# Fitting a minibinder to a 4VR domain protein

The starting design was a 72-residue minibinder that rested its first helix and first strand against the target, a 4-vinyl reductase (4VR) domain-containing protein from Alcaligenaceae.

Target sequence: MPESLVGRMHFDTAQGQILDHDRRYLLMRTDVLMGIFNRLPENIRHAALRAFEASVAENGGKSAQAYYESLNCDAVRLIQTMVDFSAELGWGCWSFTAASDREIQLTVQNSPFAAGYGTSANGPVCYPIAGMLQTVGRLILGSAVTVTETQCCASGPHIDACQFTICSDTQ

Starting binder sequence: MLTPEQKRDQRMKTNVGALRLAFKILAEGYPRVVSESVEEDDNSVTISAYKEGDDEPARIAHLTPDGEYIED

Predicted structure:
């Protein structure tokens, strides 16, 4: 079955590089990463988070596209791969919970983006996950999608999971 | 004879049906679901459900784009 992503990665400590073929990764604490956004004024913060989302949709989405094609365009296999690779990369525990012609639902426990941001966010912050879901949703539903994080752990300490809806833009 | 666009539409419909079935089976308590896509004129897929540790599927369903399926 699918090869472990972490198991195939090359951790080259002599060169200070983490590689999966031609893709270079880095490890960064979640609070270091998400702390950037806490230091921005509100009117700049949203645009910065949207840029992060767009970067993931484009660059991370190329990987999701390749996985889908290698899995013979099988959506069940694609979402299983996304769940496994997300857990391996520390993007939390993903659980896809519903699908229709127009909508897919995802719950994420232990989002690193919410955890790194903290519990006082004025709105959802898990835009990197939303970026990846834009590509996954387009592949499965066959059209452009709007991804909304409808519940975010960064909005309060009592919230135990992030929730996302992936909705087809077409009617 | 289907056009490439029509085949993509059929694949999408089968994919959504397969996701719905897989989620239903998981909700019924089967811990493992496997999807097998075959190269077919009708863009069909097979969904197999396994009990923990079993090599043989407990359920097998065959889906086509029209939204109907046949369970073995």
């Amino acid at each position: 079955m699918p090869e472990s992503l972490v198991g195939r990665m090359h951790f080259d400590t002599a060169q200070g590089q983490i590689l999966d073929h031609d893709r270079r990764y880095l490890l960064m604490r979640t609070d270091v990463l998400m702390g950037i956004f806490n230091r921005l004024p509100e009117n700049i913060r949203h645009a910065a988070l949207r840029a992060f989302e767009a970067s993931v949709a484009e660059n991370g989405g190329k990987s999701a596209q390749a996985y889908y094609e290698s899995l013979n365009c099988d959506a069940v296999r694609l979402i299983q791969t996304m769940v496994d690779f997300s857990a391996e990369l520390g993007w939390g525990c993903w659980s896809f919970t519903a699908a229709s012609d127009r909508e897919i639902q995802l719950t994420v426990q232990n989002s690193p983006f919410a955890a790194g941001y903290g519990t006082s966010a004025n709105g959802p912050v898990c835009y990197p996950i939303a970026g990846m879901l834009q590509t996954v949703g387009r592949l499965i539903l066959g059209s452009a999608v709007t991804v909304t994080e409808t519940q975010c752990c960064a909005s309060g300490p009592h919230i135990d999971a992030c929730q996302f809806t992936i909705c087809s833009d077409t009617q | 004879m289907l056009t490439p666009e029509q085949k993509r539409d059929q694949r999408m419909k089968t994919n959504v049906g397969a996701l719905r079935l897989a989620f239903k089976i998981l909700a019924e308590g089967y811990p493992r679901v496997v999807s097998e896509s075959v190269e077919e004129d009708d863009n069909s897929v097979t969904i197999s459900a396994y009990k923990e540790g079993d090599d043989e599927p407990a359920r097998i369903a065959h889906l086509t784009p029209d939204g109907e399926y046949i369970e073995d």

On the binder's helix, L19 and F23 sat against a largely nonpolar target surface around I79 and A99, while N15 hydrogen-bonded to the target's Y68. On the binder's strand, S35 and S37 both hydrogen-bonded to the target's D74.

All structures and outcomes here come from computational prediction and assessment of the interface, not from measurement. Each mutant was made from and compared with the template, meaning the best design so far, which at first was the starting design.

## Along the helix and the strand beside it

The first mutant, R20→Y + I47→F, ranked far worse than the template. Binder R20 had leaned on target A99, and I47, on the binder's second strand, had only grazed target V76. The mutant could not be placed on the target with confidence. Either rigid ring may have been hard to accommodate, but their effects could not be separated.

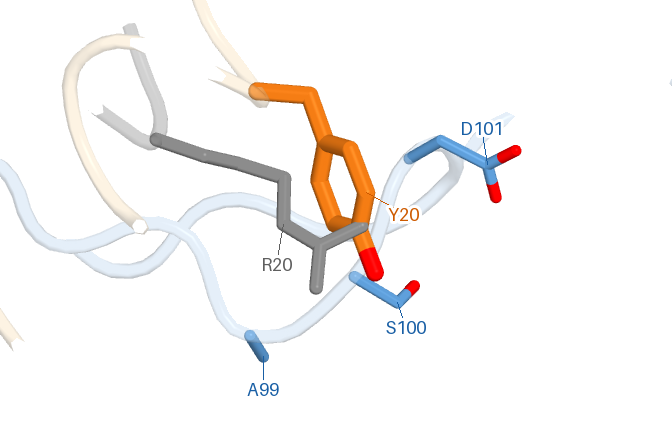
Binder change R20→Y, with the old side chain in gray, the new one in orange, and target residues A99, S100 and D101 in blue. Dashes in these pictures mark polar contacts in a single prediction; only those that persist from model to model count as bonds in the text.

N15→S + S35→Q was predicted to weaken binding greatly. Binder N15 had hydrogen-bonded to target Y68 and the backbone of C73 and A75, and binder S35 to target D74. No reliable arrangement emerged. Serine may be too short to bridge asparagine's partners, and glutamine too long to stand in for serine.

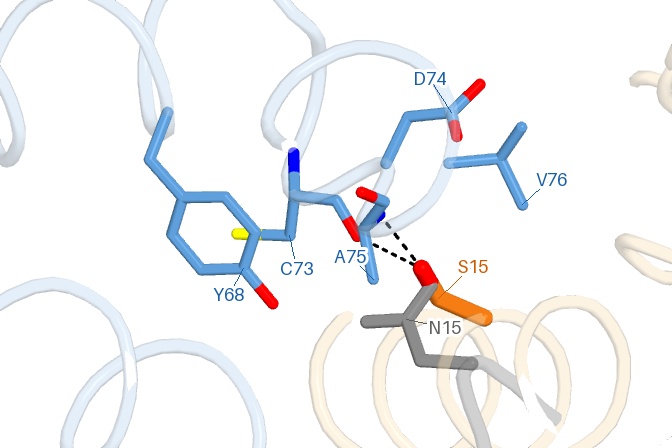
Binder change N15→S beside target Y68, C73 and A75.

E36→D + I47→V underperformed badly in silico. Each change removed just one carbon, and the original residues had only brushed target D74 and V76, respectively. Even so, the binder's position became uncertain, a result those faint contacts do not explain.

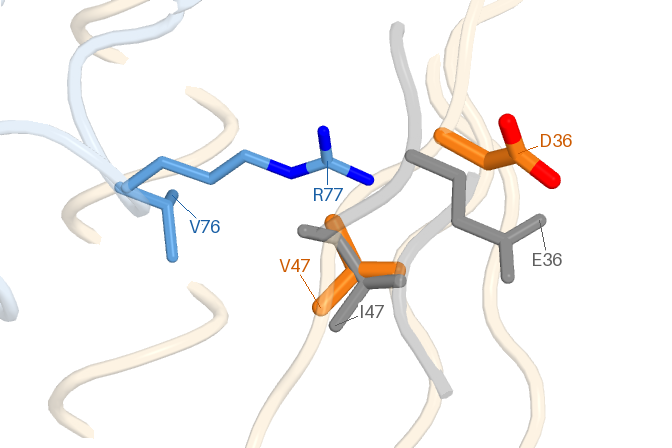
Binder changes E36→D + I47→V near target V76 and R77.

S35→A + E36→D was predicted to be very damaging, and it gave no trustworthy complex. Alanine lacks the hydroxyl that binder S35 had offered target D74, which is a plausible cost. However, E36→D was also in the previous mutant and may have contributed.

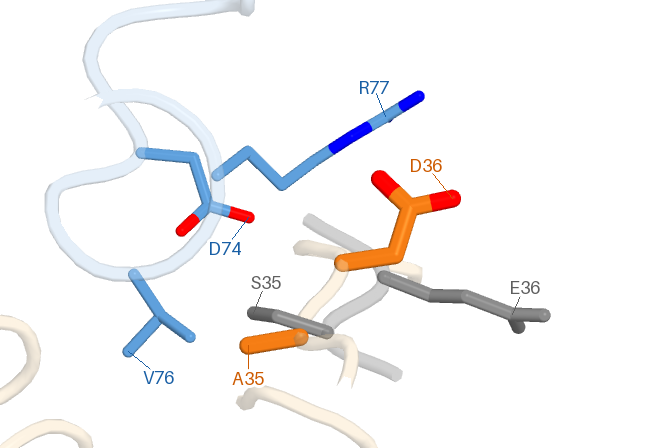
Binder changes S35→A + E36→D with target D74, V76 and R77.

With R11→L + E36→H, the design ranked much worse. Binder R11 had rested against target C73, whereas binder E36 had hardly met the target. Leucine gives up arginine's reach and charge, and histidine replaces an acid with a ring, but without a dependable model of the complex the cause stayed open.

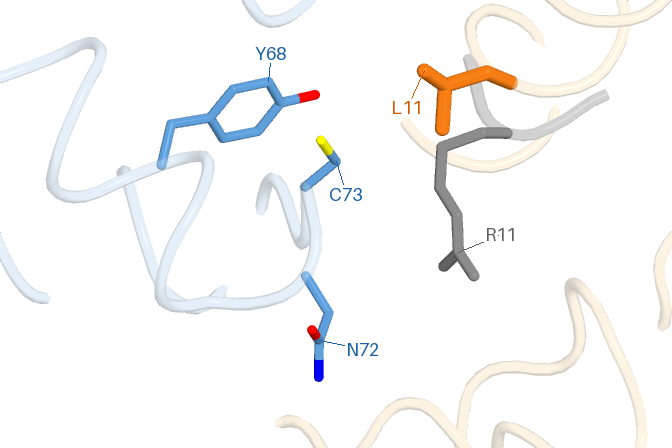
Binder change R11→L near target Y68, N72 and C73.

Pairing N15→L + E36→D was predicted to weaken binding sharply, and left the docking unresolved. Leucine is about the size of asparagine, but its side chain cannot hydrogen-bond to the target's Y68 or backbone. Size alone may not suffice here, though E36→D again clouded the comparison.

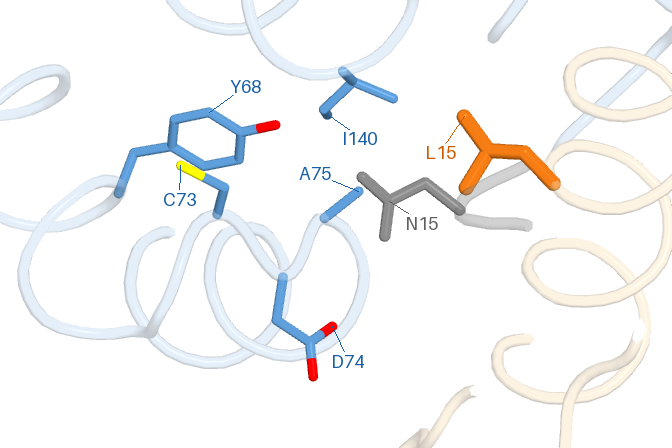
Binder change N15→L among target Y68, C73, A75 and I140.

## The nonpolar centre and its polar border

L19→Q + I47→V fell far below the template in the ranking. Binder L19 had nestled among target A75, V76, I79, A99 and I140, and the mutant had no clear bound position. Burying a polar amide in such greasy surroundings is usually costly, although I47→V could share the blame.

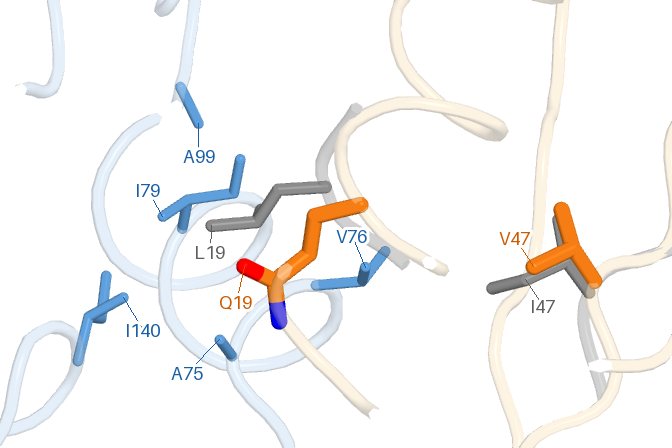
Binder changes L19→Q + I47→V, laid onto the template's pose, with target A75, V76, I79, A99 and I140.

A22→V + S35→N heavily underperformed in silico. Both original residues had lain against target V76, and both replacements were larger. Crowding there, or a disturbed hydrogen bond to target D74, might explain why no convincing fit was found.

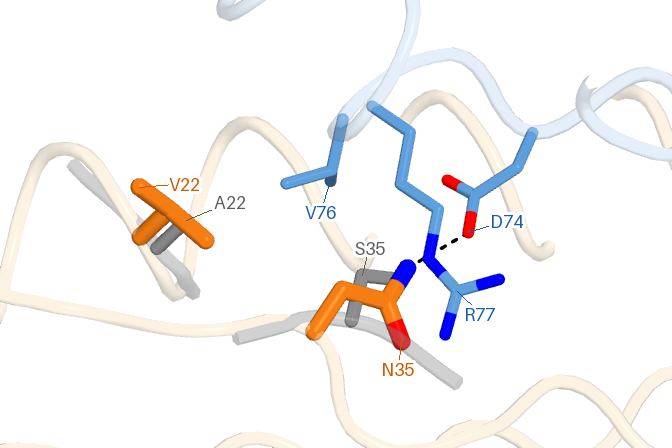
Binder changes A22→V + S35→N around target D74, V76 and R77.

F23→L + V45→L ranked far worse as well. The ring of binder F23 had spanned target I79, F96, T97, A98 and A99. Leucine kept F96, A98 and A99 but no longer reached I79 or T97, while binder position 45 only skimmed target D74 before and after. Elsewhere, binder R11, L19 and S37 lost their packing against target C73, A75 and N72, respectively. The smaller side chain at 23 may have let the binder shift, though it was not tested alone.

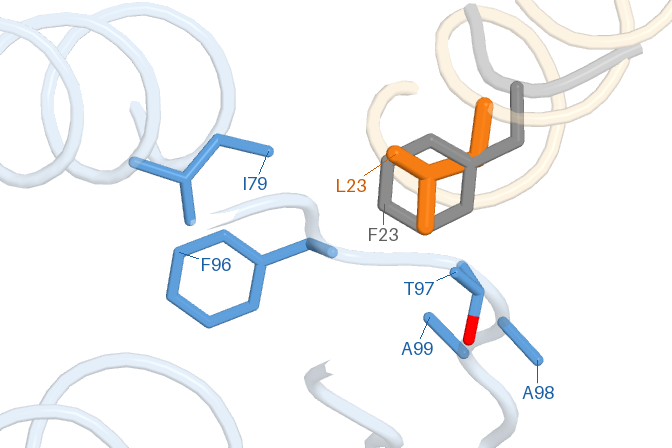
Binder change F23→L against target I79 and F96 through A99.

For L19→P + S35→E, the prediction was severe damage to binding, with no settled placement. Proline tends to disrupt helices and would supply little of leucine's bulk. Glutamate would put a negative charge beside target D74, also an acid. Either could have been enough.

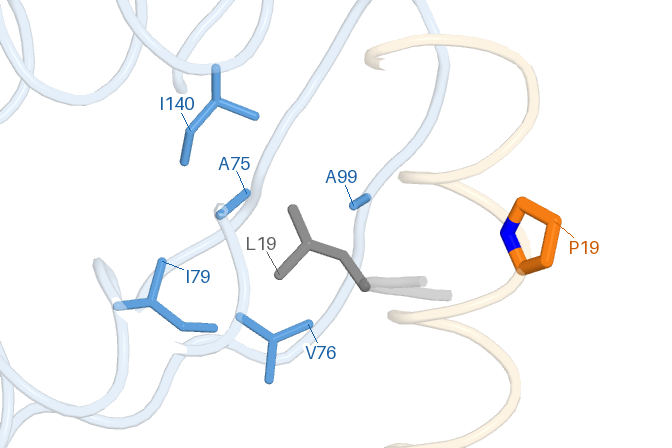
Binder change L19→P, superimposed on the template's pose, with target A75, V76, I79, A99 and I140.

L19→I + F23→Y ranked much worse, and its bound geometry was uncertain. Both changes were chemically modest, but both altered residues that had packed against target I79 and A99. Isoleucine branches closer to the backbone and tyrosine adds a hydroxyl, so this surface may be sensitive to shape, polarity or both.

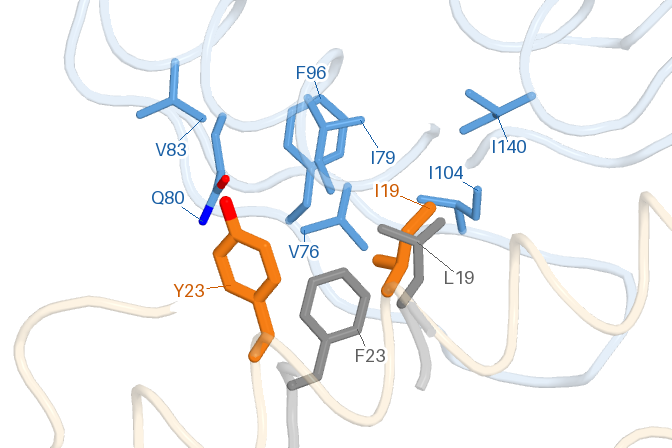
Binder changes L19→I + F23→Y with target residues including V76, I79, F96 and I140.

N15→R + V33→L underperformed in silico by a wide margin. The arginine still hydrogen-bonded to target Y68 and touched A75, but it traded bonds to the target backbone at C73 and A75 for bonds at L139 and I140, and also packed against I140. Binder position 33 kept its backbone hydrogen bond to target Q80. Meanwhile, binder L19 lost target I79 and I140, and binder R11 lost target C73. The long arginine may have gained its new partners at the expense of central packing.

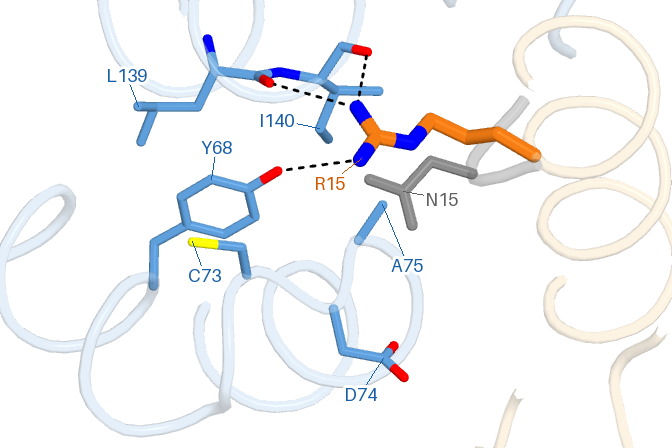
Binder change N15→R with target Y68, C73, A75, L139 and I140.

## In and around the contact face

I25→L + E68→D outperformed the template in silico and replaced it. Neither binder position, on the first helix and fourth strand respectively, made lasting contact with the target before or after. Binder S37 exchanged its packing against target N72 for a hydrogen bond to it, and lost its bond to target D74. A subtle adjustment of the binder's fold is possible, but the contacts do not clearly explain the gain.

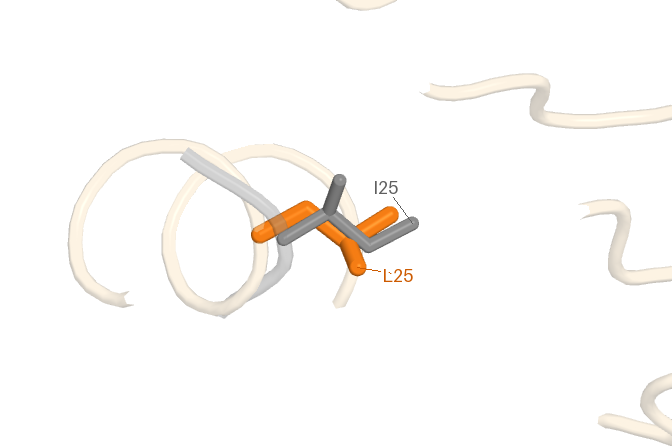
Binder change I25→L, with no target residue close enough to draw.

Added to that template, V38→I + L63→I was predicted to strengthen binding, and both changes were carried forward. These positions, on the binder's first and third strands, also had no persistent target contact in either form. Binder S37 regained its hydrogen bond to target D74 and gave up the one to N72. Since the ranking improved when that bond moved in either direction, the switch alone is an unlikely explanation.

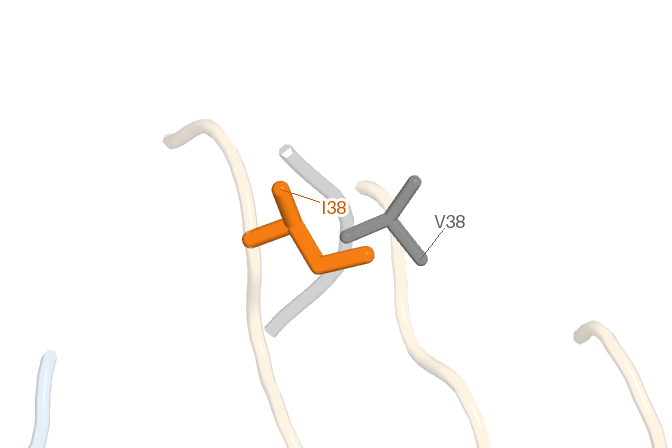
Binder change V38→I, with no target residue near enough to show.

R11→T + L19→Y ranked far worse than the updated template, and could not be docked reliably. In that template, binder R11 hydrogen-bonded to the target backbone at N72 and C73, probably beyond threonine's reach. Tyrosine may also have been too large for the space binder L19 filled between target V76, I79 and I140.

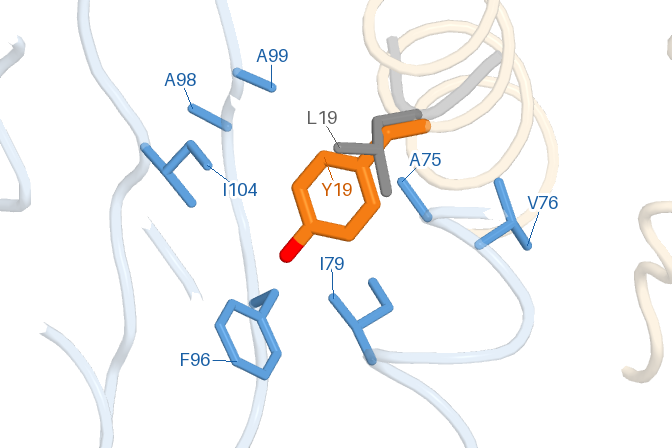
Binder change L19→Y, overlaid on the template's pose, with target residues including V76, I79, F96 and A99.

## The interface as a whole

The best design carried I25→L + V38→I + L63→I + E68→D. It ranked far better than the starting design, and its interface was predicted with confidence.

Final binder sequence: MLTPEQKRDQRMKTNVGALRLAFKLLAEGYPRVVSESIEEDDNSVTISAYKEGDDEPARIAHITPDGDYIED

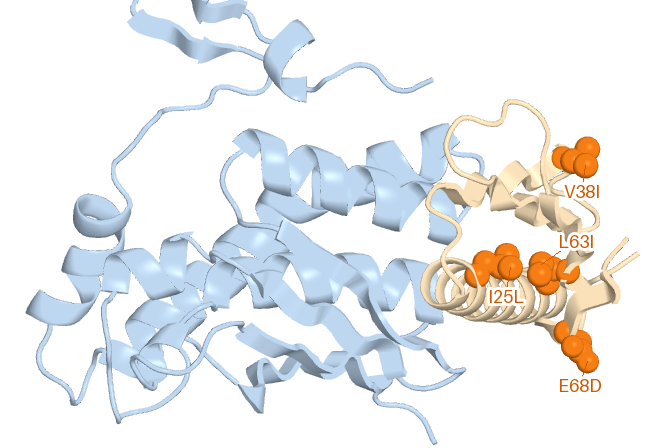
The final complex, with the target in pale blue, the binder in pale orange, and side chains that differ from the start as orange spheres.

The predictions favored a binder helix with leucine at 19 and phenylalanine at 23, covering the target's nonpolar surface around I79 and A99. Around that centre, they favored compact polar side chains on the binder: asparagine at 15 for target Y68 and the nearby backbone, and serines at 35 and 37 for target D74. The best binder also kept a small alanine at 22 against target V76, a long arginine at 11 reaching the target's N72 and C73, and a backbone hydrogen bond from position 33 to target Q80.

Because every mutant carried two changes, these preferences remain inferences. The predictions argued against mutants that altered the shape or polarity of binder positions 19 and 23, replaced N15 or S35, or changed the lightly contacting E36 and I47. They favored keeping the contact residues intact and making conservative changes at positions with no lasting contact with the target.